Nanobody substitutions against a putative Fis-like DNA-binding protein

Target, a putative Fis-like DNA-binding protein from Gammaproteobacteria: MNTAEALMADAPIELTSPITEPTPAASQNQSLRDCVEQAMSNYFKHLDGQSVSAVYDLVMAEVEAPMLEVVMKYTRHNQTKAAQVLGLNRGTLRKKLKQYGLL

Starting nanobody: QVQLVESGGGLVQAGGSLRLSCGASGTKYRIPEMGWYRQASGKQRELVASIVSNVPPYYADSVKGRFTISRDNAKNTVYLQMNSLKPEDTAVYYCKAVVSGRGQFNIYWGQGTQVTVSS

Folding the sequences together gives this model.
């Protein structure tokens, strides 16, 4: 993917194609959606009715942070290009990067 | 195997202070949440304070301003500084950790440490 860094041309690629990257062979080809659902279901099942807080932030930190890390690396830390790739305005992206300590 | 070891409990007079600690070991995975629950005799276990990565800590109303949760990520250790203790704070305090690995959020509990606040 030697030209992937030329990301910049906004939409040169098929953004609608979910690509099955190398996943562990034992993963049973679970989708990202299924993995999140399973993790959340398992979490609540094991809470056994206990009170919790900040579940949104718990989940988002494990999903959104690595997504931002990958896109920042892919765009060579160019926030303007990263925001464009993500479909976020730059202010929103910068706020999220600060939140996760990625600035 | 993930293990949580609590320490710092004991007997203290009302108005006193204690500092609880809980070290997590036995995992290479991220621990995005650690927290403290307590269970008084005959009551349900209740959330006291929790710390989730990159957000301000949560505190139950009954302990706000008196208790402070903090975490040393290098040691995977969470602390609960308990000031201005009241007899109502008497309970077994349990550490909780949420470990994120292999597509799961797995909850682990410590064995508990007794805190007793005398009048």
């Amino acid at each position: 993917m030697n030209t992937a860094e030329a990301l910049m041309a906004d939409a040169p690629i098929e953004l609608t194609s979910p690509i099955t990257e190398p996943t562990p062979a034992a993963s049973q080809n679970q989708s990202l959606r299924d993995c999140v659902e399973q993790a959340m279901s398992n979490y609540f099942k094991h809470l056994d009715g206990q009170s919790v807080s900040a579940v949104y932030d718990l989940v988002m930190a494990e999903v959104e942070a690595p997504m931002l890390e990958v896109v920042m690396k892919y765009t060579r830390h160019n926030q303007t290009k990263a925001a464009q790739v993500l479909g976020l305005n730059r202010g929103t992206l910068r706020k999220k990067l600060k939140q996760y300590g990625l600035l | 195997q993930v293990q949580l070891v609590e320490s710092g409990g004991g007997l203290v007079q009302a108005g006193g202070s204690l500092r609880l600690s809980c070290g997590a070991s036995g995992t290479k995975y991220r621990i995005p949440e650690m927290g403290w629950y307590r269970q008084a005799s005959g009551k349900q276990r209740e959330l006291v304070a929790s710390i989730v990565s990159n957000v301000p800590p949560y505190y139950a109303d009954s302990v706000k301003g008196r208790f402070t949760i903090s975490r040393d990520n290098a040691k995977n250790t969470v602390y609960l500084q308990m000031n201005s203790l009241k007899p109502e704070d008497t309970a077994v305090y349990y550490c909780k950790a949420v470990v994120s690995g292999r597509g799961q959020f797995n909850i682990y509990w410590g064995q508990g440490t007794q805190v007793t606040v005398s009048s």

The site lay mainly on the target's helices and the loop between His46 and Tyr56. The binder's CDR3 covered target Tyr43 and Leu58, CDR2 lay near target Asp57, and binder Arg30 in CDR1 formed a salt bridge with target Glu62. Numbering is sequential along each chain, not by an antibody scheme. All structures and effects on binding were computed, so they are plausible estimates and not measurements.

Trial 1 introduced R102Y and F105L into CDR3, and binding was predicted to improve. Binder Arg102 had made no stable contact, whereas tyrosine rested against target Pro22. Binder Leu105 kept the phenylalanine's contacts with target Tyr43 and Leu58 but gave up Ala39, Val59, Glu62 and a backbone hydrogen bond to Asn42. Binder Asn106 also lost its bond to that asparagine. The ring-on-proline contact may have helped, but the two effects could not be separated. This design became the current lead.

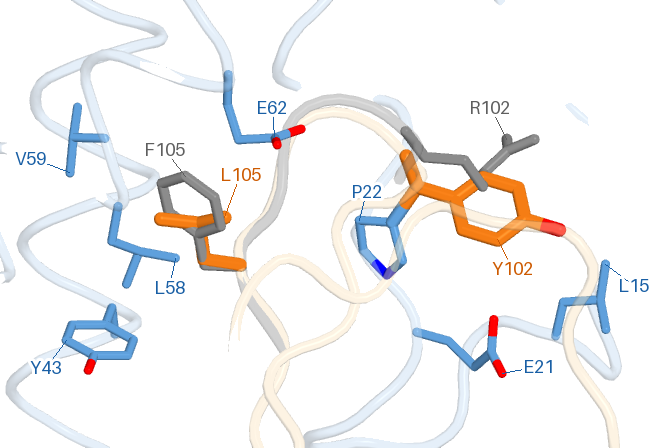
F105L and R102Y near target Pro22, Tyr43 and Leu58, with old side chains gray, new ones orange and target residues blue. Only one of the repeated predictions is pictured each time, with dashes for its possible hydrogen bonds; only those that persist from model to model count as bonds in the text.

In trial 2, the binder bearing Q104M and L105V was predicted to stick far worse than the current lead, and could not be placed reliably on the target. Binder Gln104 had touched target Pro22 and hydrogen-bonded to Asn42. Methionine lacks that amide, and the shorter valine may have fallen short of target Tyr43 and Leu58.

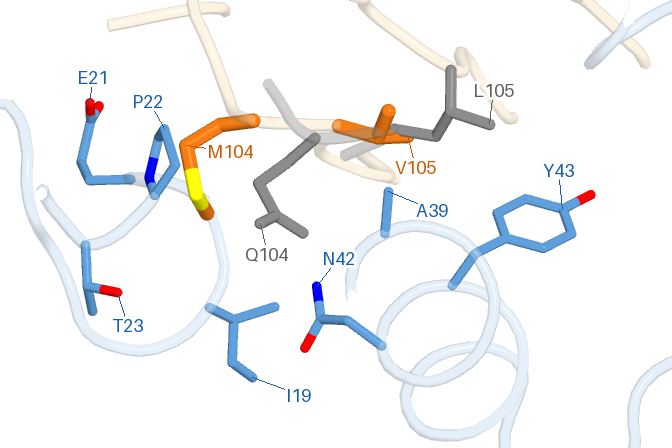
Q104M and L105V overlaid on the earlier pose, near target Pro22, Asn42 and Tyr43.

In trial 3, G101E with Y108H appeared neutral for predicted binding. Binder position 101 had no lasting contact as glycine or glutamate, and position 108 lost only a glancing touch on target Thr20. Both CDR3 positions seemed peripheral, and neither substitution was kept.

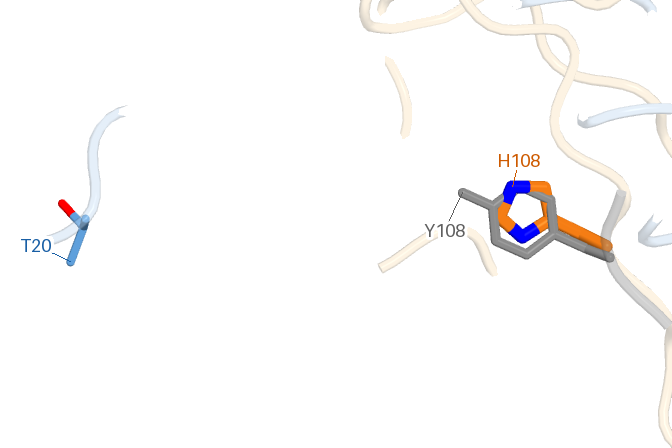
Y108H near target Thr20.

In trial 4, modelled binding after P32V and Y108Q was weaker. Binder Val32 in CDR1 met target Leu58 and Glu62 as proline had, and Gln108 had no stable partner. Elsewhere, binder Val52, Asn54 and Leu105 lost contact with target Ala54, Tyr100 and Leu58, respectively. Since histidine had been tolerated at 108, the loss of proline's rigidity was a plausible cause.

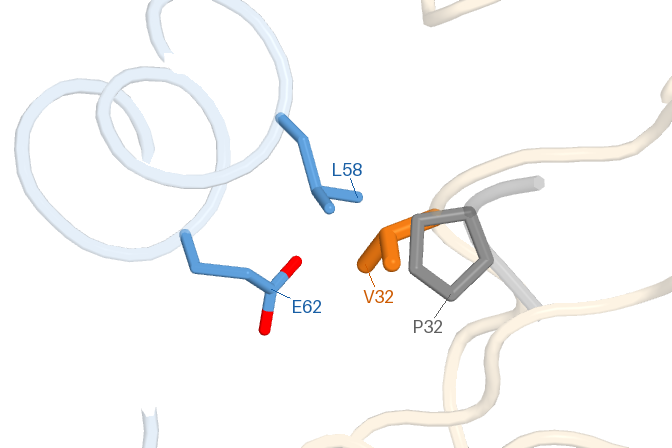
P32V beside target Leu58 and Glu62.

For trial 5's variant, with N54G, V55W and Y58R in CDR2, expected binding was far stronger than the current lead's. Binder Val55 had touched only target Asp57. Tryptophan spread over target Tyr56, Asp57, Met60 and Gln99, and hydrogen-bonded to Tyr100 and the Asp57 backbone, uses that suit a broad ring with a polar NH.

Binder Tyr58 had simply leaned on target Ser53. Arginine lay along target Ser53 and Ala54, bonded to the Ser53 backbone and paired its charge with Asp57. Binder Gly54 gave up the asparagine's packing against target Gln99 and Tyr100 but bonded to Gln99 through its backbone. Binder Lys96 gained a hydrogen bond to target Tyr43, while a few contacts with the target loop were lost. All three substitutions entered the current lead, their individual shares unknown.

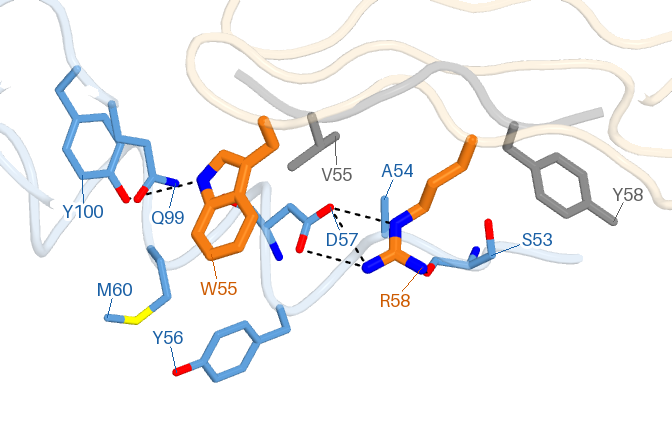
V55W and Y58R among target Ser53, Tyr56, Asp57, Met60 and Tyr100.

Trial 6 combined G54S and L105V. Relative to the current lead, predicted affinity was sharply lowered, and no dependable complex emerged. Serine may have disturbed the backbone bond from binder position 54 to target Gln99. Valine at 105 had now appeared in both large losses, suggesting that it reached target Tyr43 and Leu58 poorly, though it was never tried alone.

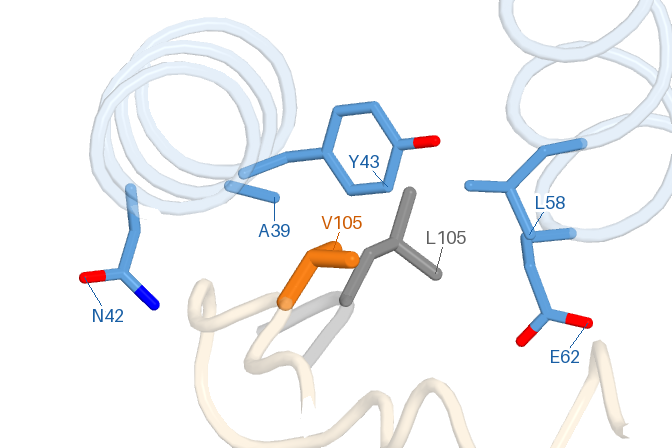
L105V near target Tyr43 and Leu58.

When trial 7 introduced S53L and K96E, binding was predicted to weaken greatly. Binder position 53 in CDR2 only grazed target Ala61 and Tyr100 with either side chain. In CDR3, glutamate lost the hydrogen bond from binder Lys96 to target Tyr43. The charge reversal beside an acidic target surface may also have mattered, since one lost bond hardly explained so large a drop.

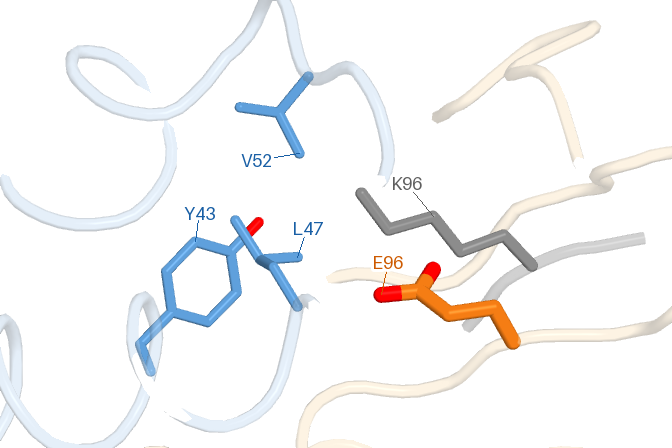
K96E near target Tyr43, Leu47 and Val52.

In trial 8, the binder bearing W55K, R58H and Q104L was predicted to hold the target far less well, and its placement was uncertain. Lysine could not supply the flat surface of binder Trp55, and the shorter, mostly neutral histidine was unlikely to keep the salt bridge to target Asp57. These CDR2 losses probably outweighed any change where binder Gln104 had met target Asn42.

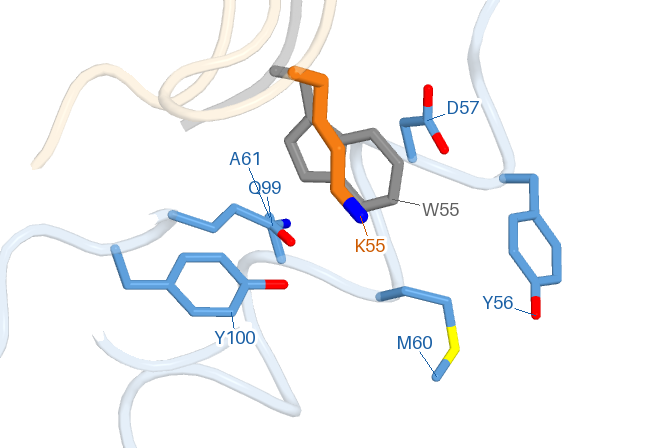
W55K near target Tyr56, Asp57, Met60 and Tyr100.

In trial 9, G54N, W55V and L105F appeared to compromise predicted binding severely, leaving no trustworthy pose. All three restored starting residues, so none was inherently incompatible with the site. Losing the tryptophan's hold around target Tyr56 and Met60 was a likely contributor, and the old residues may have fitted the remodelled interface poorly.

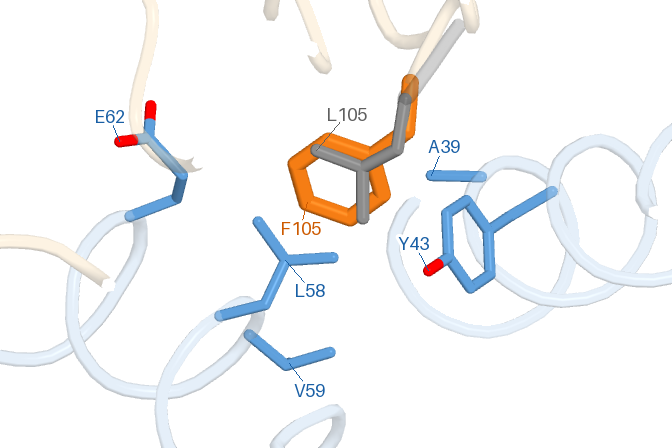
L105F near target Ala39, Tyr43 and Leu58.

In trial 10, computed binding after Y29H and I107H was stronger. Binder position 29 in CDR1 stayed clear of the target. In CDR3, histidine preserved the isoleucine's contacts with target Tyr43 and Leu47, added His46 and hydrogen-bonded to the Tyr43 backbone. A ring able to both pack and bond seemed the likelier source of the gain. Binder Asn106 regained its bond to target Asn42, Lys96 lost its bond to target Tyr43, and binder Tyr37 replaced Arg45 against target Gln50. Both substitutions joined the current lead.

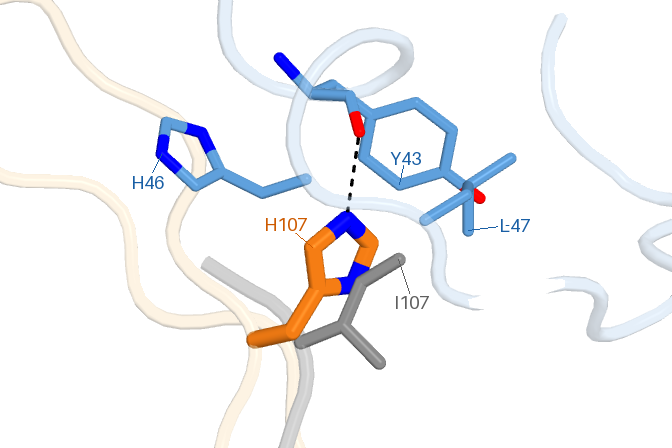
I107H beside target Tyr43, His46 and Leu47.

For the R30K and G54L variant in trial 11, expected binding was far weaker than the current lead's, with no well-defined complex. Lysine kept the charge of binder Arg30 but lacked the forked tip that suits pairing with target Glu62. Leucine may have crowded the place where binder Gly54 approached target Gln99. Either could have been responsible.

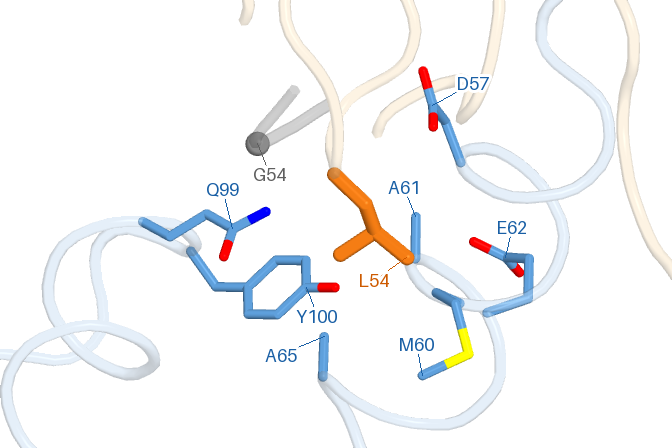
G54L overlaid on the earlier pose, near target Ala61, Gln99 and Tyr100.

Trial 12 combined S53G, Y102F and G103R. Predicted affinity fell steeply relative to the current lead, and the binding mode was unresolved. Binder Tyr102 no longer had a steady contact, and binder Ser53 only skimmed the target, so lost contacts explained little. Binder Gly103 lay close to target Cys35, Gln38 and Ala39, where arginine may have lacked room.

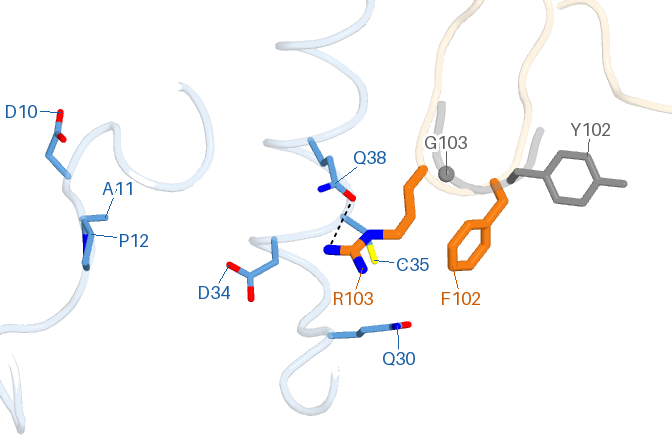
G103R and Y102F near target Asp34, Cys35 and Gln38.

With S50T and Q104L introduced in trial 13, binding was predicted to improve. Binder Thr50 in CDR2 brushed target Ser53 as well as Ala54, which the serine had already approached. Binder Leu104 gave up the glutamine's hydrogen bond to target Asn42 but lay against both Gln38 and Asn42, so broader packing may have compensated. Both substitutions passed into the current lead. Leucine's acceptance here also pointed to the CDR2 changes as the trouble in trial 8.

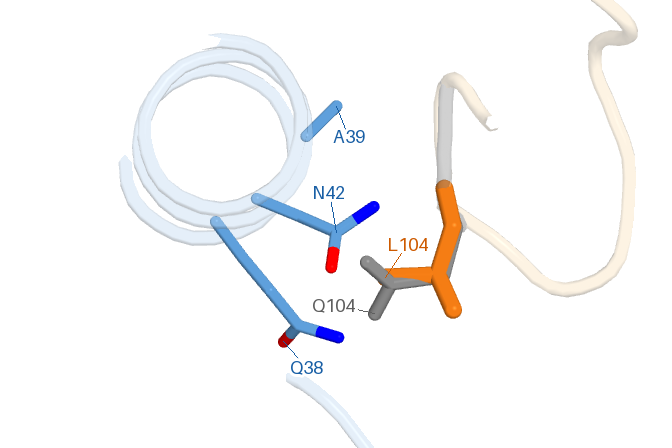
Q104L beside target Gln38, Ala39 and Asn42.

In trial 14, the binder bearing W55R and L105F was predicted to stick far worse than the current lead, and no credible pose was found. Arginine could offer charge to target Asp57 but probably could not replace the tryptophan's fit against Tyr56 and Met60. Binder Leu105 by now touched target Ala39, Tyr43 and Leu58, with a backbone bond to Asn42. Phenylalanine had made those contacts in the starting design, so position 55 was the stronger suspect.

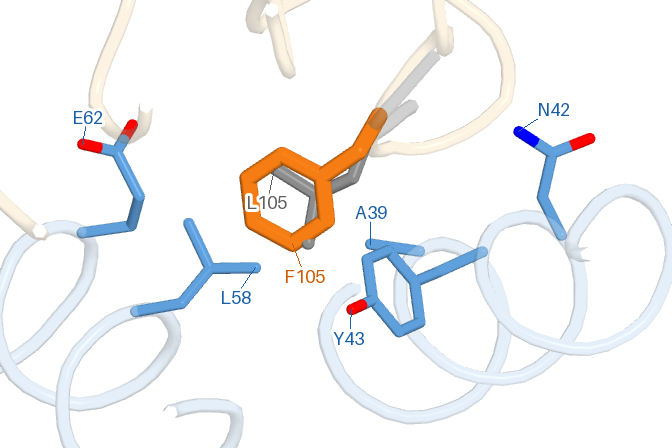
L105F overlaid on the earlier pose, near target Ala39, Tyr43 and Leu58.

In trial 15, V52I with G103T appeared to cut predicted binding heavily. Yet binder Ile52 in CDR2 kept the valine's contacts with target Asp57 and Leu58 and added Ala54, while binder Thr103 met target Cys35 and hydrogen-bonded to Gln38. The contacts did not explain the result. Strain from extra bulk, or from losing glycine's flexibility, was one possibility.

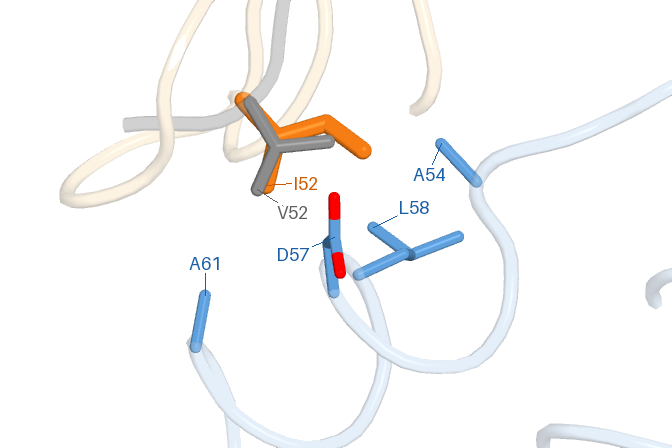
V52I near target Ala54, Asp57 and Leu58.

In trial 16, modelled binding after P32S, V52G and R58M was far weaker. Binder Ser32 hydrogen-bonded to target Glu62 but left Leu58, and Gly52 lost the valine's contacts altogether. Binder Met58 still lay along target Ser53 and Ala54, without the backbone bond or the salt bridge to Asp57. Binder Trp55 shifted toward target Ala54, Leu58 and Ala61, losing Tyr56 and the bond to the Asp57 backbone. Removing its neighbours' support may have unseated it.

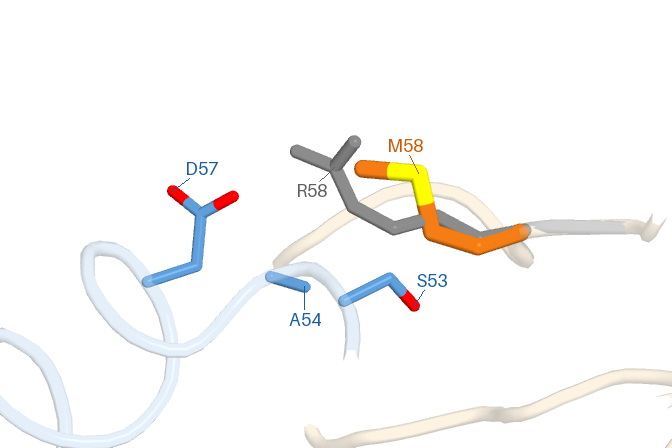
R58M near target Ser53, Ala54 and Asp57, with the old binder overlaid on the new pose.

The best design overall came from trial 13 and carried Y29H, S50T, N54G, V55W, Y58R, R102Y, Q104L, F105L and I107H. It was predicted to bind far better than the start, with a confidently modelled interface.

Final sequence: QVQLVESGGGLVQAGGSLRLSCGASGTKHRIPEMGWYRQASGKQRELVATIVSGWPPRYADSVKGRFTISRDNAKNTVYLQMNSLKPEDTAVYYCKAVVSGYGLLNHYWGQGTQVTVSS

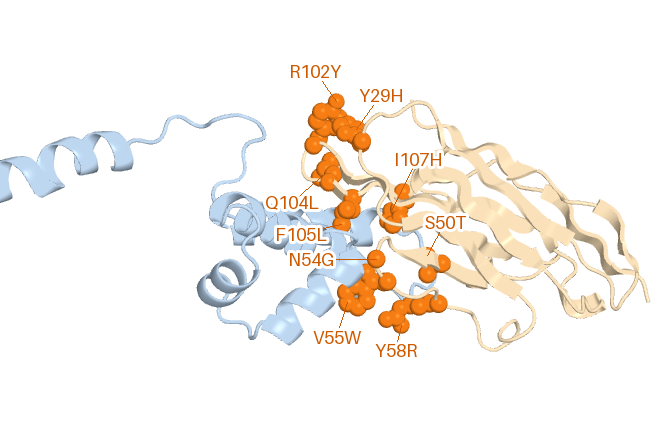
The final complex, with the target pale blue, the binder pale orange and side chains that differ from the start shown as orange spheres.

The predictions favored a CDR2 with tryptophan at binder position 55 against target Tyr56, Met60 and Tyr100, arginine at 58 for target Asp57, and glycine at 54 beside target Gln99. Around target Tyr43 and Leu58 they favored nonpolar side chains, supplied by binder Pro32, Val52, Val98 and Leu105. At the edges of that patch, they favored leucine at 104 against target Gln38 and Asn42, and histidine at 107 for packing and a backbone hydrogen bond. Binder Arg30 and Ser100 provided the charged and polar partners for target Glu62.

The predictions disfavored replacing binder Trp55, Arg58 or Pro32, shortening 105 to valine, making 96 acidic, resizing Val52, and adding side chains at Gly54 or Gly103. Every trial changed several residues, so these preferences are inferences, best supported where they recurred, as at position 55.